# Shaping an antibody around a zinc finger

An arginine, set just beyond a pair of cysteines, stands out in this site on mouse RanBP-type and C3HC4-type zinc finger-containing protein 1. It belongs to a stretch of loops that, with a nearby helix, faces an antibody Fv.

Target: GPLGSPEPVGWQCPGCTFINKPTRPGCEMCCRARPETYQIPASYQPDEEERARLAGEEEALRQYQQ

Starting antibody: VH: QVQLQQPGAELVKPGASVKLSCKASGYTSTFAYIHWVKQRPGRGLEWIGRILIDSGITAYNEKFKSKATLTVDKPSSTAYMALSSLTSADSAVYYCARVDFYGNIQNWYWGQGTTLTVSS VL: QAVVTQESALTTSPGETVTLTCRSSTGAVTEDNWPNWVQEKPDHLFTGLIGGTSKRLPGVPARFSGSLIGDKAALTITGGQTEDEAIYFCALVIGLDNVFGGGTKLTVL

All structures and outcomes here come from computation, and none from experiment. Residues are numbered sequentially along each chain. Each mutant is compared with the baseline, the best design so far.

## Around the cysteine loop

What does light-chain W34→E do in CDR-L1? It is expected to enhance affinity, and it becomes the baseline. The tryptophan lay against target A33, whereas the glutamate hydrogen-bonds to that residue's backbone and rests against target R32. An acidic side chain plausibly suits this spot beside an arginine.

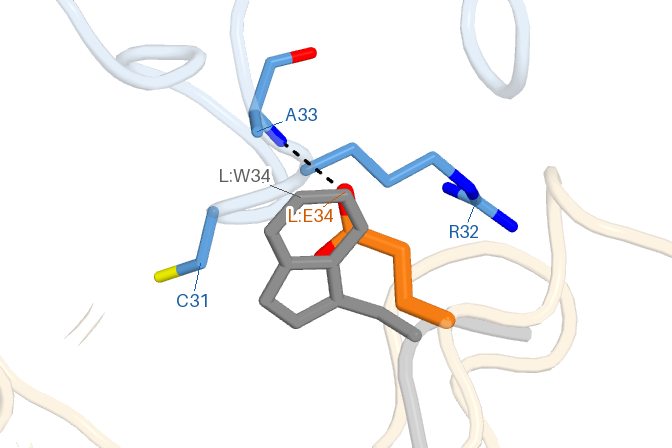
Light-chain W34→E beside target R32 and A33, with the old side chain gray, the new one orange and the target blue. Each close-up shows one of several predicted models, with close polar atoms joined by dashes; a bond that most other predictions lack is treated as absent in the text.

How does heavy-chain Y33→F fare in CDR-H1? This mutant ranks higher and is carried forward. Removing the hydroxyl costs a hydrogen bond to the backbone of target C27, but the ring stays on target C31 and adds E28. Ring packing may matter more here than that bond.

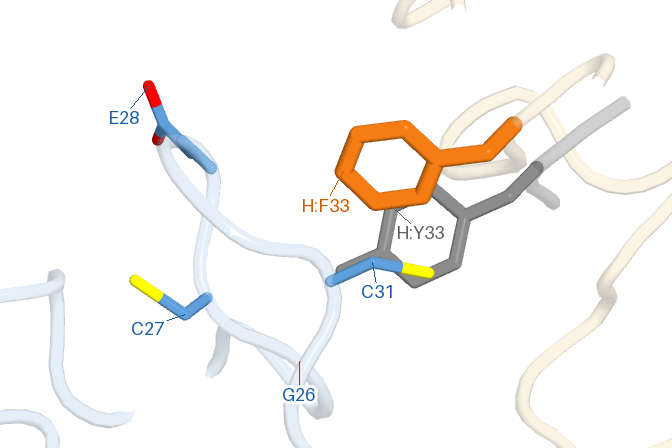
Heavy-chain Y33→F with target C27, E28 and C31.

What follows from light-chain D32→G in CDR-L1? The rank is about the same, so aspartate stays. Contact with target P14 disappears, while the hydrogen bond to target R32 survives because it comes from the antibody's backbone. The side chain seems to add little.

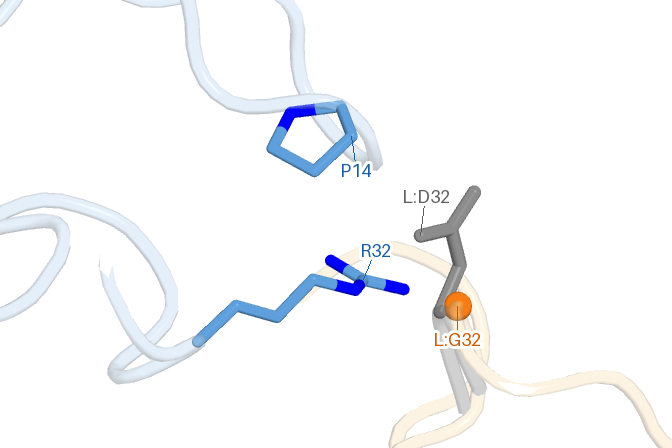
Light-chain D32→G with target P14 and R32.

And heavy-chain F31→V, in CDR-H1? It is predicted to be harmless, with no gain to change the baseline. Phenylalanine spreads across target R24, P25, G26, E28 and R53, while valine reaches only P25 and R53. Heavy-chain I57 picks up target E28, which may partly compensate.

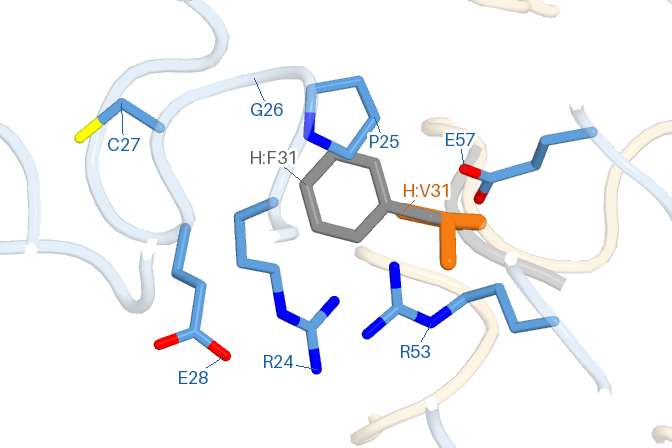
Heavy-chain F31→V with target R24, P25, G26, E28 and R53.

What about heavy-chain F33→H? It ranks level with the baseline, which keeps phenylalanine. Histidine retains the contacts with target E28 and C31 and restores the hydrogen bond to the C27 backbone. That bond looks optional: both rings that cover E28 and C31 do well, with or without it.

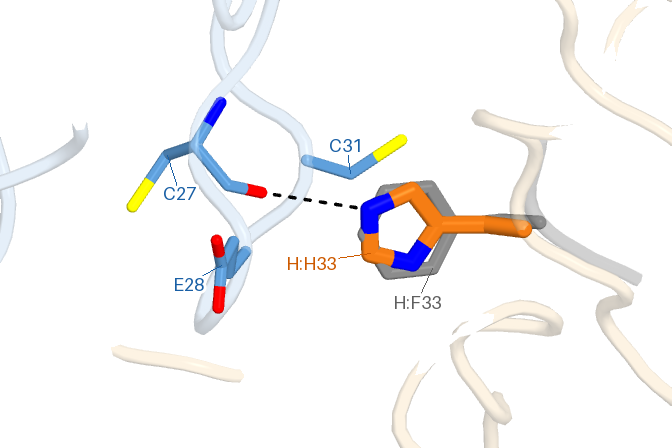
Heavy-chain F33→H with target C27, E28 and C31.

Where does heavy-chain F101→D, in CDR-H3, land? It ranks far lower and is dropped. Phenylalanine covers target P25, G26, C31 and A33, but aspartate keeps only P25 and A33. Shrinking the contact and putting a charge on this largely nonpolar patch are both likely costs.

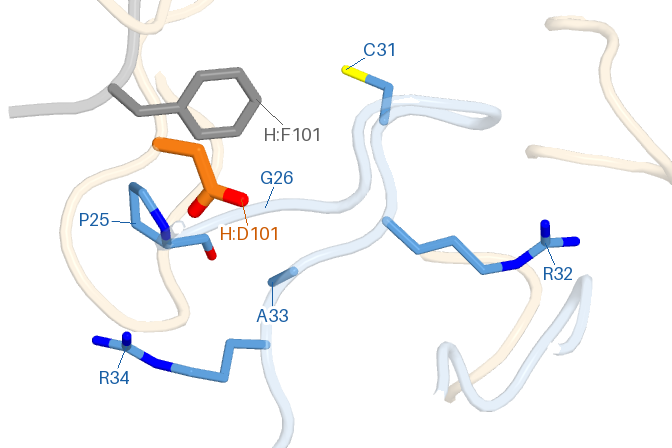
Heavy-chain F101→D with target P25, G26, C31 and A33.

## Between the helix and the loops

What happens when heavy-chain Y27→W and S29→N in CDR-H1 come with light-chain P58→I in CDR-L2? Together they are predicted to be helpful, and all three enter the baseline.

Heavy-chain Y27 engaged target G56 and A60. The tryptophan has no lasting contact, and its neighbor T28 takes over the hydrogen bond to the G56 backbone. Heavy-chain N29 settles against target E57 and A60, where serine only grazed E57. Light-chain I58 still rests on target Y64 and adds a bond from its own backbone. This mutant alone cannot divide the credit.

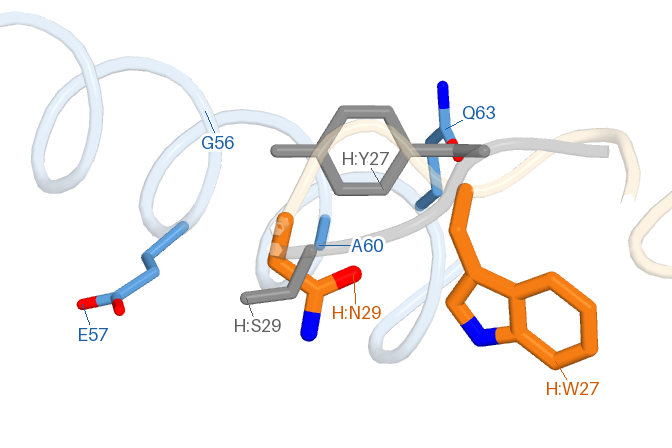
Heavy-chain Y27→W and S29→N near target G56, E57 and A60.

How does heavy-chain R50→L, in CDR-H2, compare? It ranks far lower, so arginine remains. Arginine hydrogen-bonds to the backbone of target M29 and lies against C30. With leucine, which is shorter and has no side-chain hydrogen-bond donor, the complex cannot be placed reliably. The arginine probably anchors the loop.

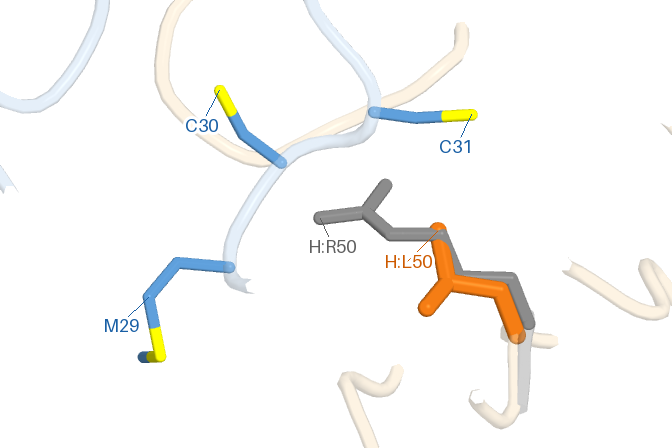
Heavy-chain R50→L with target M29, C30 and C31.

What does heavy-chain F101→W bring? It is expected to reduce affinity and is not kept. The larger ring still meets target P25, G26 and C31 but loses A33, and heavy-chain T28 leaves the helix. Taken with the aspartate result, this suggests a nonpolar patch that fits phenylalanine's size.

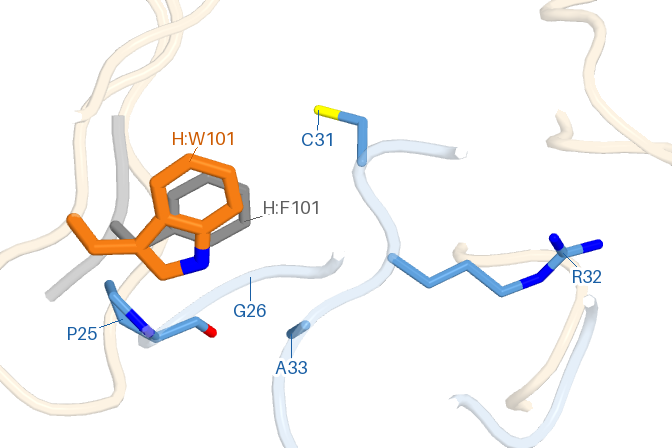
Heavy-chain F101→W with target P25, G26, C31 and A33.

## At the edges of the site

Does heavy-chain N104→S, in CDR-H3, move the rank? Hardly at all, and the baseline stands. Serine touches and hydrogen-bonds to target E36 just as asparagine does, so either small polar side chain appears to serve.

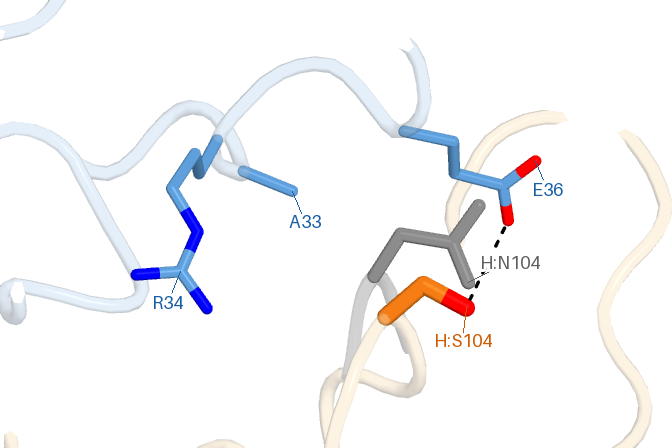
Heavy-chain N104→S near target E36.

What of heavy-chain G26→P, in CDR-H1? The prediction is neutral, and glycine stays. Glycine only brushes target Q63, and proline makes no persistent contact. Heavy-chain T28 loses the helix while N29, T30 and F31 gain contacts with target A52, E57 and R53, respectively. This loop seems to have several comparable ways to sit.

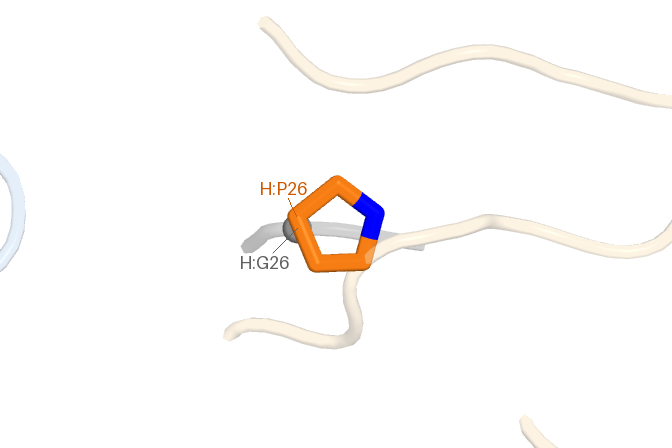
Heavy-chain G26→P, with no target residue close enough to be drawn.

How do heavy-chain N29→I and Q106→Y fare with light-chain G95→A? The combination is predicted to be very harmful and is discarded.

Heavy-chain I29 only skims the helix where asparagine sat against target E57 and A60. In CDR-H3, tyrosine forfeits the glutamine's hydrogen bond to the backbone of target C31. Light-chain A95, in CDR-L3, keeps its backbone bond to target R32. Heavy-chain D54 also ends up near the like charge of target E49. Several of these could hurt, and no substitution can be singled out.

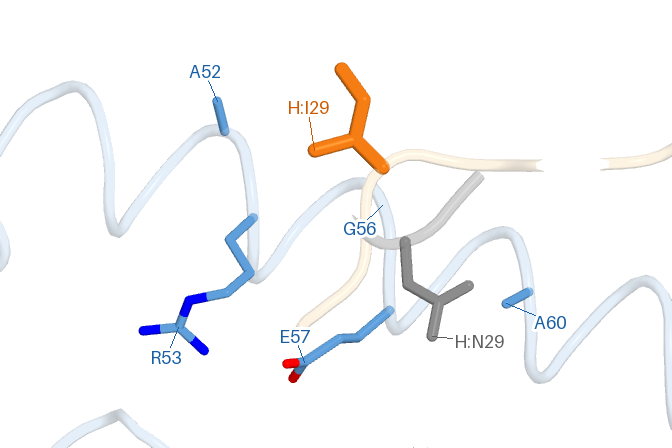
Heavy-chain N29→I near target R53, G56, E57 and A60.

## The CDR-L2 and CDR-H2 flanks

What comes of light-chain I58→P, a return to the starting residue? The mutant ranks higher and becomes the baseline. Isoleucine's packing and backbone bond to target Y64 give way to a glancing contact, and heavy-chain D100 replaces N107 as a hydrogen-bond partner of that tyrosine. The contacts do not clearly explain the gain, though proline may steady the loop. The earlier three-substitution gain therefore appears to come from the heavy-chain pair.

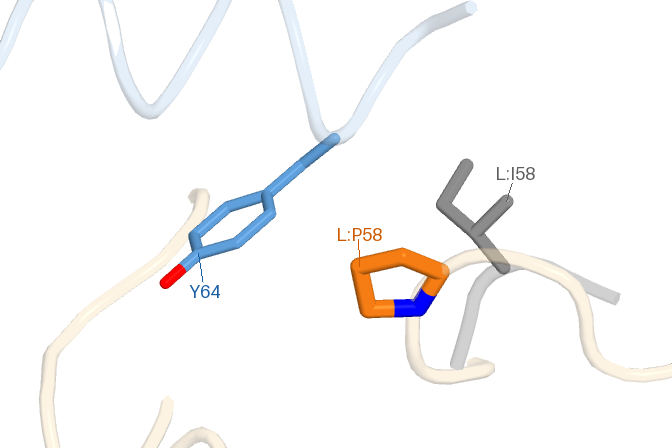
Light-chain I58→P beside target Y64.

What results from heavy-chain L52→Y with light-chain D32→R and P58→L? This mutant ranks far lower, leaving the baseline unchanged.

Heavy-chain Y52 stays on target E28 and adds a hydrogen bond to R24. Light-chain L58 engages target Y64 much as isoleucine did, and heavy-chain D100 loses its bond there. Light-chain R32 keeps its backbone bond to target R32 but brings a positive charge near it. Repulsion is possible, though the cause is not isolated.

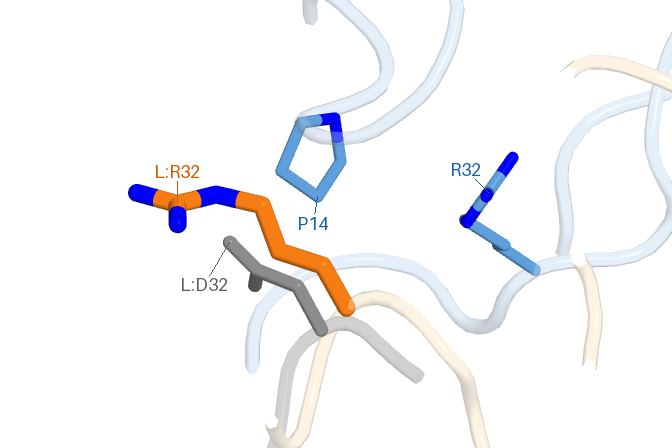
Light-chain D32→R with target P14 and R32.

And heavy-chain L52→P alone, in CDR-H2? It is expected to reduce affinity sharply, so leucine stays. Leucine lies against target E28, which proline hardly reaches. Heavy-chain R50 also loses contact with target C31, and D100 its bond to Y64. Proline may distort the backbone near R50.

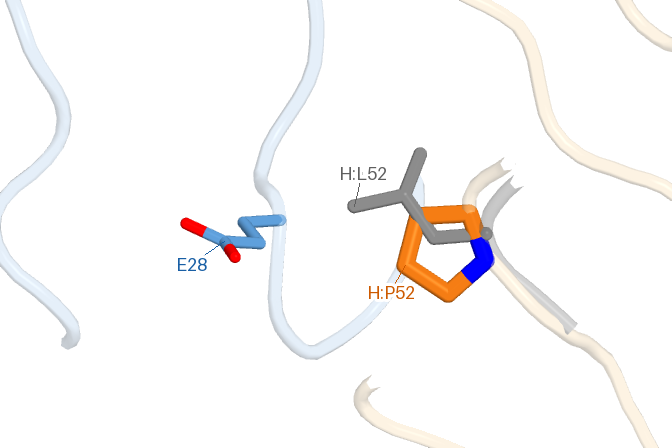
Heavy-chain L52→P beside target E28.

## What this target asks of a binder

The best design carries light-chain W34→E and heavy-chain Y33→F, Y27→W and S29→N. It ranks far higher than the start, and its interface is predicted with confidence.

Final antibody: VH: QVQLQQPGAELVKPGASVKLSCKASGWTNTFAFIHWVKQRPGRGLEWIGRILIDSGITAYNEKFKSKATLTVDKPSSTAYMALSSLTSADSAVYYCARVDFYGNIQNWYWGQGTTLTVSS VL: QAVVTQESALTTSPGETVTLTCRSSTGAVTEDNEPNWVQEKPDHLFTGLIGGTSKRLPGVPARFSGSLIGDKAALTITGGQTEDEAIYFCALVIGLDNVFGGGTKLTVL

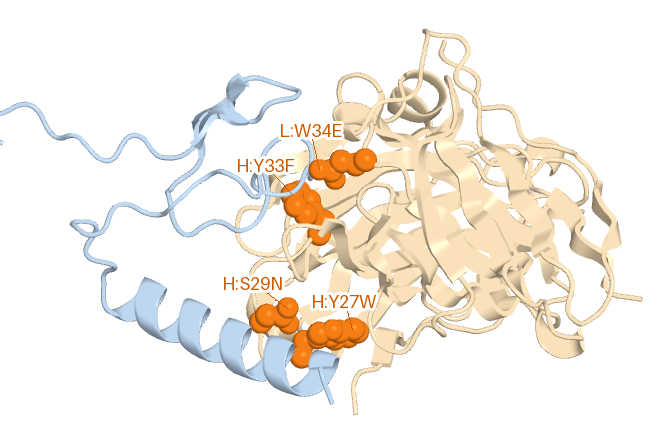
The final complex, with the target pale blue, the antibody pale orange and side chains that differ from the start as orange spheres.

The predictions favor a close fit around the cysteine loop. On the heavy-chain side, that means R50 bonding to the target M29 backbone, F101 covering target P25, G26, C31 and A33, and L52 against target E28. Position 33 there does best with phenylalanine or histidine. On the light-chain side, they favor E34 beside target R32 and A33, and proline at 58. Backbone bonds from light-chain D32 and G95 to target R32 persist in the best design.

Along the helix, heavy-chain W27 and N29 are favored as a pair. Heavy-chain positions 26, 31 and 104 and light-chain position 32 each tolerate a substitution without gaining from it.

The predictions argue against leucine at heavy-chain 50, proline at 52, and aspartate or tryptophan at 101. They also caution against choosing by hydrogen bonds alone, since heavy-chain Y33→F and light-chain I58→P each give one up and still rank higher.